Substitutions in an antibody Fv against ribosomal protein bS16

Our target was bS16, a protein of the bacterial small ribosomal subunit: MSVKIRLKRMGAKKRPYYRIVVMNSTSPRDGRAIEELGYYHLIEKQNQLKIKEDRMKDWISKGAILSDTVKMLLKKNNLNAKSQEV

Our starting binder was this antibody Fv: VH: EVQLVESGGGLVQPGGSLRLSCAASGFTFSGAQMNWVRQAPGKGLEWVGEITSKEFSRTTHYAESVKGRFTISRDDSKNSLYLQMNSLKTEDTAVYYCARGQQTDNDDDDDEDEAPPWGQGTTVTVSS VL: DIVMTQTPLSLSVTPGQPASISCKSSQSVTNLFGMTFLNWVLQKPGQSPQRLIYEGSKRYSGVPDRFSGSGSGTDFTLKISRVEAEDVGVYYCMQDLQNTTFGQGTKLEIK

Computed backbone of the complex, before any changes:
């Protein structure tokens, strides 16, 4: 019953990118996602990070376990929101 | 077995330059966000700056007190973190620590709550 | 520039008695997702800093359970339920949401 939020590397040949996914915590790395919560495109200069904020918040409130990489992305996303407030 | 070892400290005159190194072992260095933190004699801890992991484009950020004078870099092939300090001032006199921050881990979830390490520090003295 | 303000700056405690250290930030260090970027660090005399608490209240491995962190947003507290001689040192709160900033430190001594 425990779920994990982590990155899933997607197979663009010369353009790798990541999906942010909810998975059962016992699922293998290539297992099926329960839900996709966004993406992280390392090489893009604009729209590099997208998070479905309400869905992410909902899963976190239900006790989903975050990988350290996802924690870092949510920190990065918060910094972008702070900049827009100014 | 996780270790961070700083080196390169010493005595330097105001206006001079010095390069610090931090050798890392026992973890995947390229996946780690890294920090420099300093402590002036008898004073508290002061963050100097950071460099993000390879996965986050090795972006740097600096404390206002050192911006424009200090440069953080990393060589992931040598598991090494660097701090280039230019235009040194007497107020830069401190013990300089390297410290690991968040570790990128795409494949494993380690349930151990291991504290990210600090180095032992290297002393920089800026004096006439 | 998130400013971290600790009170008290110095604390003298009889062994076996509780201690409490307050840390206030100039801006929230809890994000929209409920994640808290507040940490507690101890520097024992003559040693490198060591991490005690992350995410406001979570203890790192090996940290005794007499240490507890609480709070959210801008107000945080570190409590030691029964102070021991080995707890002597300087305690720093530290935020790592936006860059990293430390509080001034709280020196804990034994009476």
């Amino acid at each position: 019953m425990s779920v994990k939020i982590r990155l899933k590397r997607m197979g663009a040949k010369k353009r790798p990118y990541y999906r942010i996914v909810v998975m059962n915590s016992t699922s293998p790395r290539d297992g099926r996602a329960i839900e996709e919560l966004g993406y992280y495109h390392l090489i893009e200069k604009q729209n590099q990070l997208k998070i479905k904020e309400d869905r992410m918040k909902d899963w976190i409130s239900k006790g989903a376990i975050l990988s350290d990489t996802v924690k870092m992305l949510l920190k990065k996303n918060n910094l972008n929101a702070k900049s827009q407030e100014v | 077995e996780v270790q961070l070892v700083e080196s390169g400290g010493g005595l330097v005159q105001p206006g001079g330059s010095l390069r610090l190194s931090c050798a890392a072992s026992g973890f995947t260095f390229s996946g780690a966000q890294m920090n420099w933190v300093r402590q002036a004699p008898g004073k508290g801890l002061e963050w100097v700056g950071e460099i993000t992991s390879k996965e986050f484009s090795r972006t740097t950020h600096y404390a206002e007190s050192v911006k424009g004078r200090f440069t953080i870099s990393r060589d992931d092939s040598k598991n090494s973190l660097y701090l280039q300090m230019n235009s040194l001032k007497t107020e830069d006199t401190a013990v300089y620590y390297c410290a690991r921050g968040q570790q990128t881990d795409n494949d494993d979830d380690d349930d151990e709550d291991e504290a990210p390490p600090w180095g032992q520090g290297t002393t920089v003295t800026v004096s006439s | 520039d998130i400013v971290m303000t600790q009170t008290p700056l110095s604390l003298s405690v009889t062994p076996g008695q509780p201690a409490s250290i307050s840390c206030k930030s100039s801006q929230s260090v809890t994000n929209l997702f409920g994640m808290t970027f507040l940490n507690w660090v101890l520097q024992k005399p003559g040693q490198s800093p060591q991490r005690l608490i992350y995410e406001g209240s979570k203890r790192y491995s090996g940290v005794p359970d007499r240490f507890s962190g609480s709070g959210s947003g801008t107000d945080f507290t570190l409590k030691i339920s029964r102070v021991e001689a080995e707890d002597v040192g300087v305690y720093y709160c530290m935020q790592d949401l936006q860059n990293t900033t430390f509080g001034q430190g709280t020196k804990l001594e034994i009476k």

The site centred on the target's helical stretches from E53 to I60 and from D68 to K82, where hydrophobic side chains sat among lysines. It extended to strand residues, including K4, R6, L7, Y18 and Y40. In the starting model, VH lay against target T69, M72 and L73, while VL covered the region around target K57, K71, L74 and K75.

Every structure and every change in binding that I describe came from computer prediction, and none was measured in the lab. Binder residues carry the label VH or VL and are numbered sequentially along each chain. Each step was compared with the parent sequence, meaning the best design up to that point.

1. With VL E55W, the binder was predicted to grip the target less well. This CDR-L2 glutamate had formed a salt bridge with target K71, and with tryptophan there the complex could no longer be modelled confidently. Replacing the lysine's charged partner with a bulky neutral ring was the likely cause. The parent sequence stayed as it was.

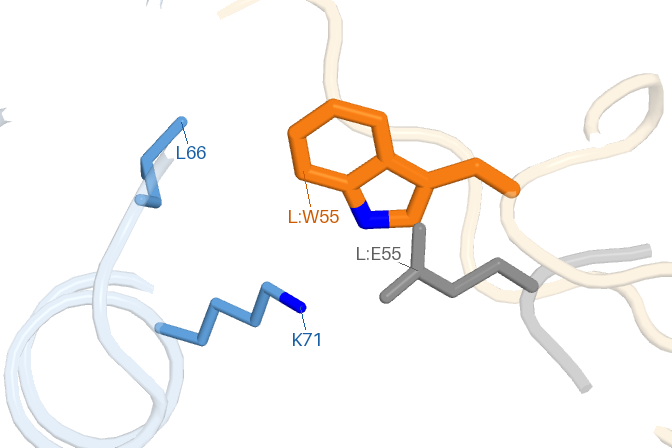
VL E55W beside target L66 and K71, with the old side chain in gray, the new one in orange and target residues in blue. In every panel, a dashed line is a polar contact in that particular model; the description keeps to bonds found in a majority of the models.

2. The substitution VL F37D was classed by the prediction as affinity-reducing. The phenylalanine, in CDR-L1, had rested against target K75. You might expect an aspartate to suit a lysine, but this variant had no reliable placement on the target. A lysine also has a long hydrocarbon stem, and covering that may have mattered more than matching its charge. The phenylalanine stayed.

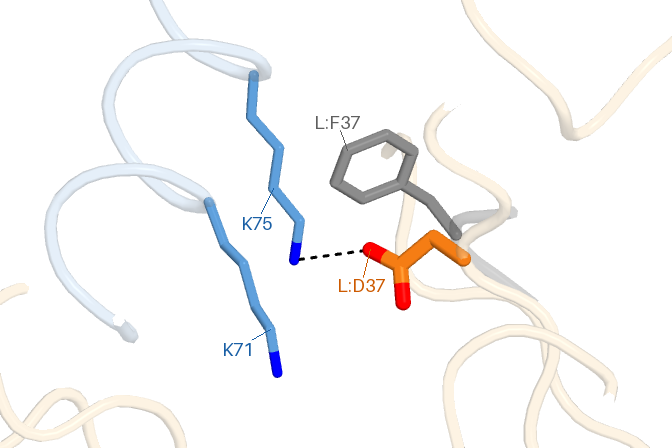
VL F37D, shown with target K71 and K75.

3. When the binder took on VL N31I, its predicted engagement with the target was enhanced. Asparagine at this CDR-L1 position had lain against target N78. Isoleucine kept that contact and reached target L74 too, plausibly because its branched hydrocarbon suited the leucine. Elsewhere, VH D109 gained a backbone hydrogen bond to target K4. This variant became the parent sequence.

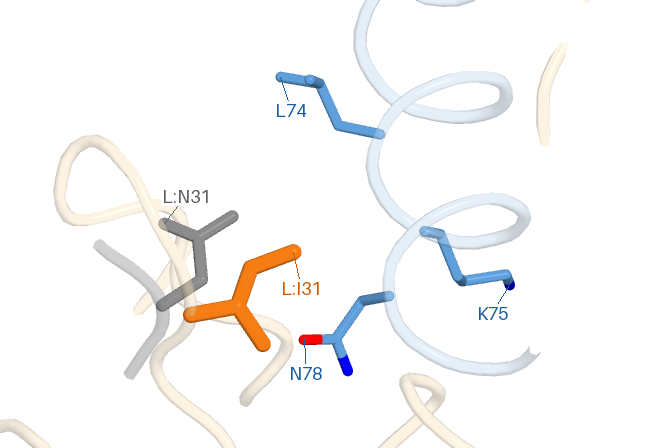
VL N31I among target L74, K75 and N78.

4. With VH D107N, the modelled grip was about the same. The CDR-H3 aspartate had lain against target R29 and formed a salt bridge with it, whereas the neutral asparagine found no lasting partner. VH T104 meanwhile picked up target M72. Either the salt bridge was worth little here or the new contact offset its loss. The substitution was not kept.

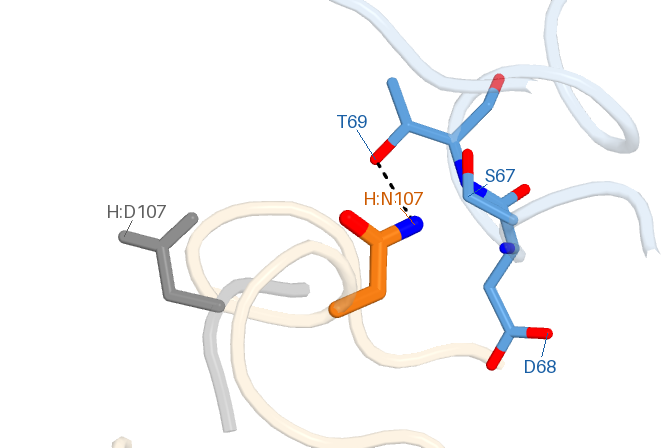
VH D107N near target S67, D68 and T69, with the old binder laid onto the new pose.

5. The prediction classed VL I31T as strongly affinity-reducing. Isoleucine had spanned target L74 and N78, and with threonine no trustworthy pose emerged. Threonine branches in the same way, but it is shorter and carries a hydroxyl. Since polar asparagine had also ranked below isoleucine, the position appeared to favor a hydrophobic side chain able to reach the leucine. Isoleucine remained.

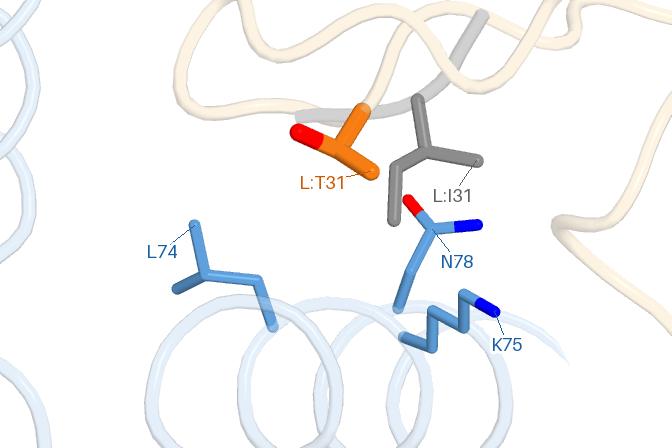
VL I31T, shown with target L74, K75 and N78.

6. When the binder took on VH E112D, its computed engagement was preserved. This CDR-H3 glutamate had paired with target K4 while sitting near the like charge of target D68. The shorter aspartate held no consistent contact, and the backbone hydrogen bond from VH D109 to target K4 went too. Losing an attraction and a repulsion together may have evened out. The parent sequence was unchanged.

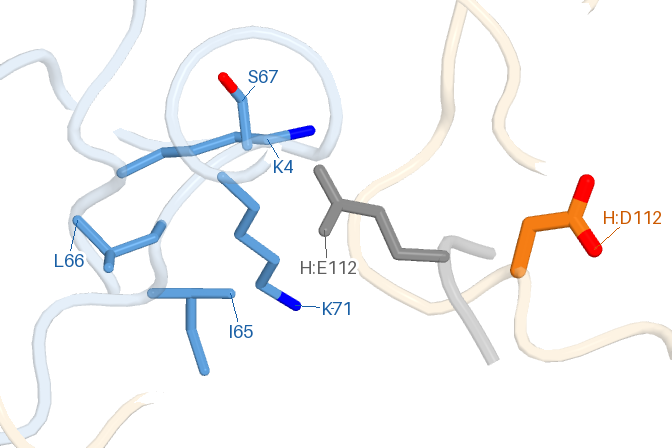
VH E112D with target K4, I65, L66, S67 and K71.

7. With VH F56V, the binder was expected to hold the target more weakly. The CDR-H2 phenylalanine had stretched across target T69, M72, L73 and K76, along one face of a helix. Valine reached only M72. It is hydrophobic too, so the loss seemed to be one of size and shape. The substitution was dropped.

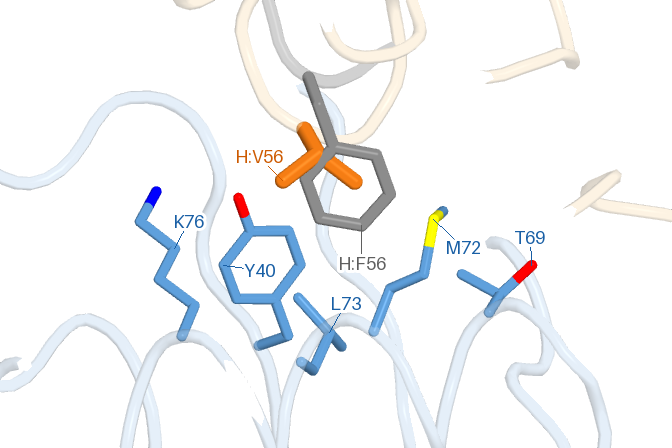
VH F56V with target Y40, T69, M72, L73 and K76.

8. VL L32V came out as affinity-neutral in the prediction. This CDR-L1 leucine had only grazed target E53, and valine made no persistent contact, so there was probably little to lose. Farther away, VH T104 gained contact with target M72, and VH D109 lost its backbone hydrogen bond to target K4. The parent sequence kept its leucine.

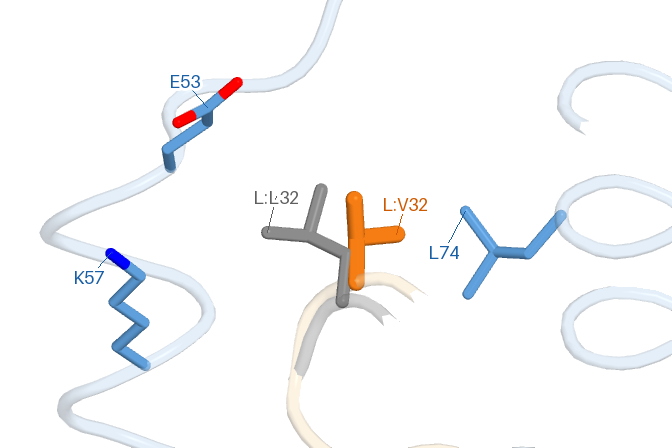
VL L32V near target E53, K57 and L74.

9. When the same position took a charge, as VL L32D, predicted engagement was again preserved. Where leucine had brushed target E53, aspartate brushed target K57, and VH E55 gained a backbone hydrogen bond to target Y40. Tolerance of both valine and aspartate suggested that this side chain carried little of the interface. This variant was also left behind.

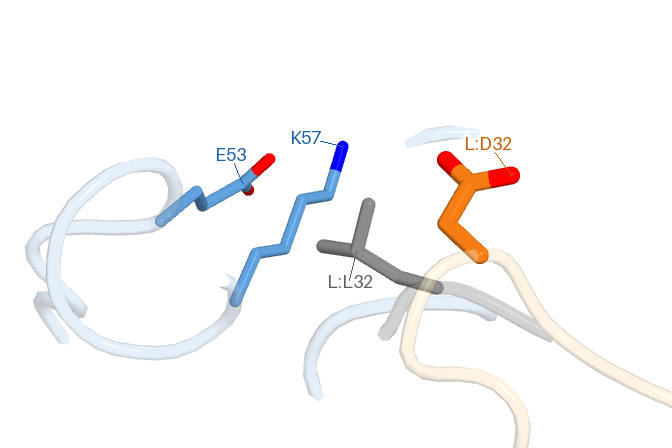
VL L32D beside target E53 and K57.

10. With VH F56N, the predicted grip was worse. In place of the ring's broad contact with target T69, M72, L73 and K76, asparagine scarcely reached M72. A small hydrophobic residue and a small polar one had now both fallen short, which pointed to the large aromatic surface as the useful feature. Phenylalanine was retained.

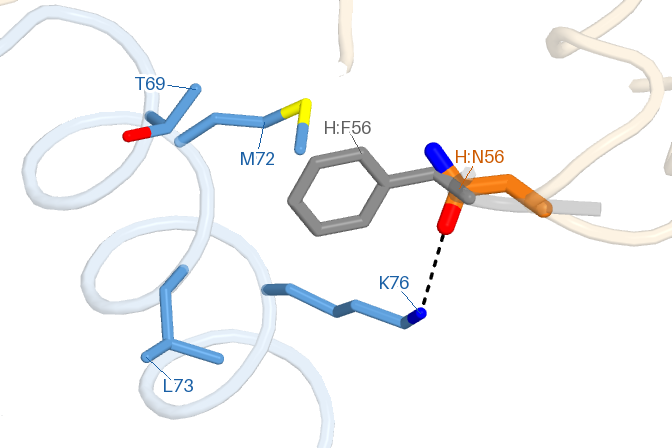
VH F56N with target T69, M72, L73 and K76.

11. The computed verdict on VL F37I was affinity-reducing. Isoleucine still lay against target K75, as phenylalanine had. However, VL M35 lost target L66 and VH D109 lost its backbone hydrogen bond to target K4, while VH T104 gained target M72. Perhaps the flat ring helped position the nearby methionine in a way that a branched chain could not. The parent sequence stood.

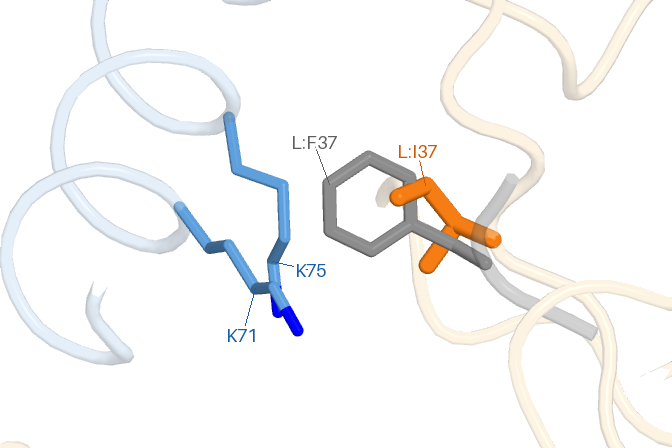
VL F37I beside target K71 and K75.

12. When the binder took on VH Q103Y, its modelled engagement was enhanced. The CDR-H3 glutamine had only skimmed target D68 and T69, but tyrosine settled against D68, K71 and M72. Its ring probably offered a broad surface to the methionine and the lysine stem, with a hydroxyl suited to the charged surroundings. VH T104 gained a backbone hydrogen bond to target D68, and VH Q102 gave up target M72. The tyrosine was carried forward with VL N31I.

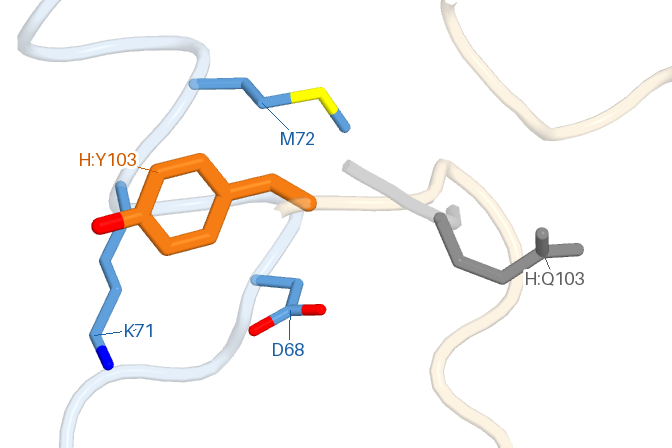
VH Q103Y with target D68, K71 and M72, the old binder superimposed on the new pose.

13. With VL F37L, the binder was predicted to grip less well. Leucine kept the contact with target K75, and VL D96 even gained a salt bridge to that lysine. But VL M35 again lost target L66, and VH D109 came near the like charge of target D68. As with isoleucine, being hydrophobic was apparently not enough. The substitution was set aside.

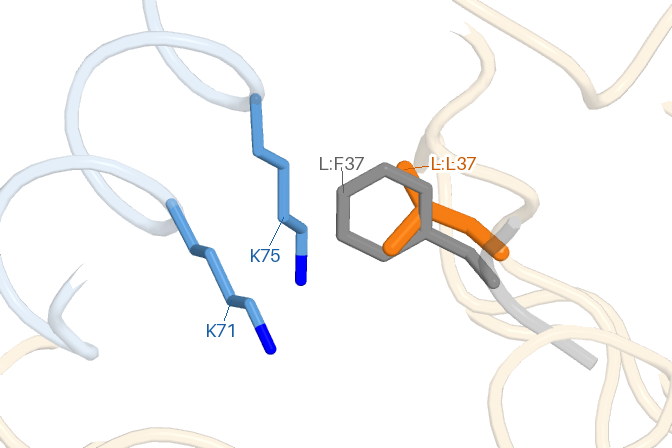
VL F37L, shown with target K71 and K75.

14. The prediction classed VH E55L as affinity-enhancing. This CDR-H2 glutamate had made a salt bridge with target R9 and a hydrogen bond to Y18. Leucine instead nestled among target L7, Y18, Y40 and T69, with a backbone hydrogen bond to Y40. That largely nonpolar patch seemingly suited a hydrocarbon better than a charge. VH F56 also picked up target L73, and VH D107 hydrogen-bonded to the backbone of target L7, while VL F33 and VL E55 lost packing against target I51 and K71, respectively. The leucine joined the parent sequence.

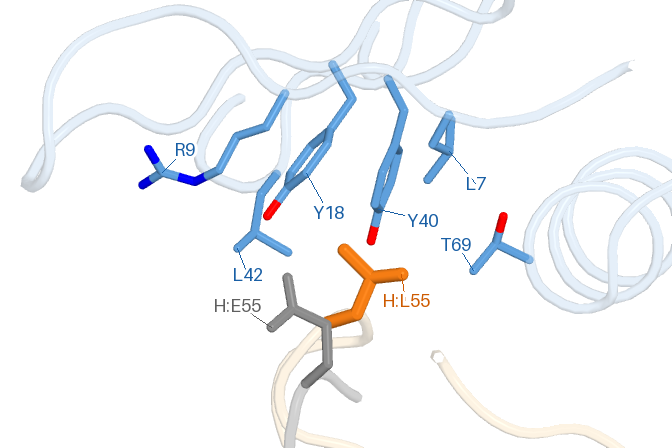
VH E55L among target L7, R9, Y18, Y40, L42 and T69.

15. When the binder took on VL F37Q, its expected engagement was impaired. Glutamine still met target K75, and VH Y103 now reached that lysine as well, yet VL M35 lost target L66 once more. The same loss had followed isoleucine and leucine, which supported the idea that the ring helped shape this part of CDR-L1. Phenylalanine stayed in place.

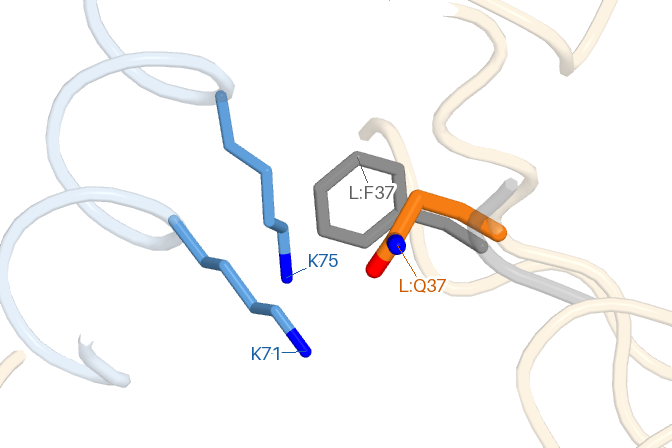
VL F37Q near target K71 and K75.

16. With VH T104G, the computed grip was about the same. This CDR-H3 residue hydrogen-bonded to target D68 through its backbone, and glycine did likewise, which may explain why the side chain could go. VH D110 moved against target D68, gaining a hydrogen bond to its backbone but bringing like charges together, and VH F56 lost target K76. The parent sequence did not change.

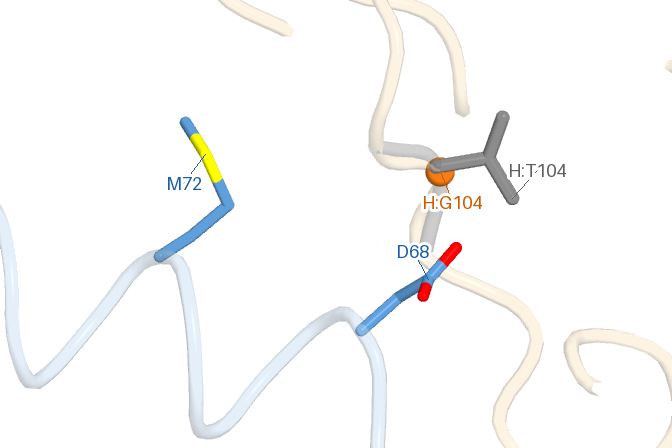
VH T104G beside target D68 and M72.

17. VL F33D was predicted to be affinity-neutral. The CDR-L1 phenylalanine had covered target E53, M56, K57, I60 and L74. Aspartate kept only K57, but formed a salt bridge with it, and neighbouring VL L32 took over target M56, I60 and L74. That exchange probably made up for the ring, even though VH D107 lost packing against target R6 and VL I31 against target N78. The substitution was not carried forward.

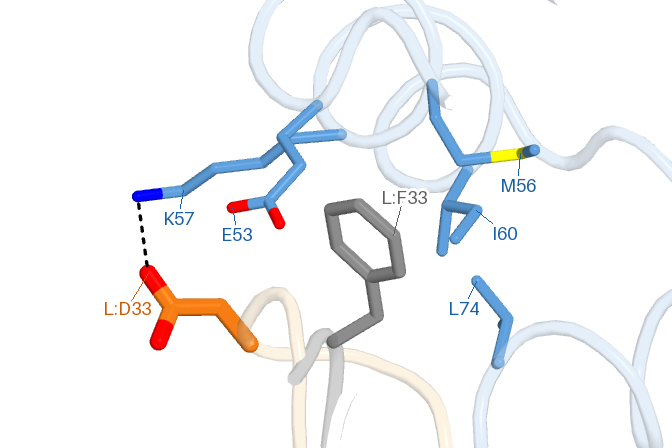
VL F33D with target E53, M56, K57, I60 and L74.

18. When the binder took on VH T104S, its predicted engagement was preserved. Serine made the same backbone hydrogen bond to target D68 as threonine and glycine, so the main chain appeared to do the work here. The parent sequence kept its threonine.

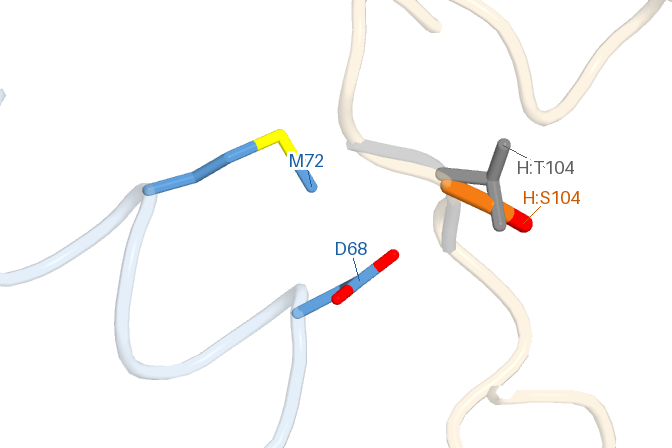
VH T104S, shown with target D68 and M72.

The best design of the series combined VH E55L/Q103Y with VL N31I. In predicted binding it ranked far above the start, and its interface was modelled with confidence.

Its sequence was: VH: EVQLVESGGGLVQPGGSLRLSCAASGFTFSGAQMNWVRQAPGKGLEWVGEITSKLFSRTTHYAESVKGRFTISRDDSKNSLYLQMNSLKTEDTAVYYCARGQYTDNDDDDDEDEAPPWGQGTTVTVSS VL: DIVMTQTPLSLSVTPGQPASISCKSSQSVTILFGMTFLNWVLQKPGQSPQRLIYEGSKRYSGVPDRFSGSGSGTDFTLKISRVEAEDVGVYYCMQDLQNTTFGQGTKLEIK

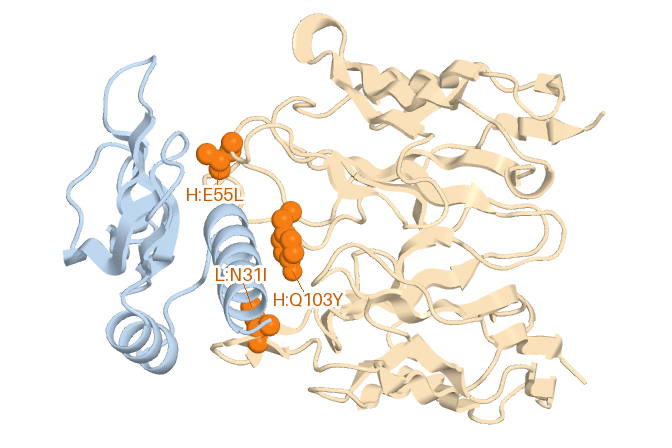
The whole final complex, with the target in pale blue, the binder in pale orange and the side chains that differ from the start as orange spheres.

So what did this target want from a binder? The predictions favored hydrophobic or aromatic side chains where polar ones had sat beside nonpolar surface. That meant leucine at VH 55 among target L7, Y18, Y40 and T69, tyrosine at VH 103 against target D68, K71 and M72, and isoleucine at VL 31 against target L74 and N78. They also favored keeping phenylalanine at VH 56, over target M72, L73 and K76, and at VL 37, against target K75.

Around that core, acidic residues met the target's basic ones. VL E55 paired with target K71, VH D108 with target R6 and R29, and VH D110 with target K4, while VH D107 hydrogen-bonded to target S67 and T69. The value of those CDR-H3 contacts was less certain, because none of these aspartates was varied in the final setting. There was room for change at VL 32, for smaller residues at VH 104, and for aspartate at VL 33 when the neighbouring leucine was there to cover the hydrophobic patch.

What the predictions disfavored was a small polar residue at VL 31, a smaller side chain at VH 56, tryptophan in place of the glutamate at VL 55, and every replacement tried for the ring at VL 37, whether charged, polar or aliphatic.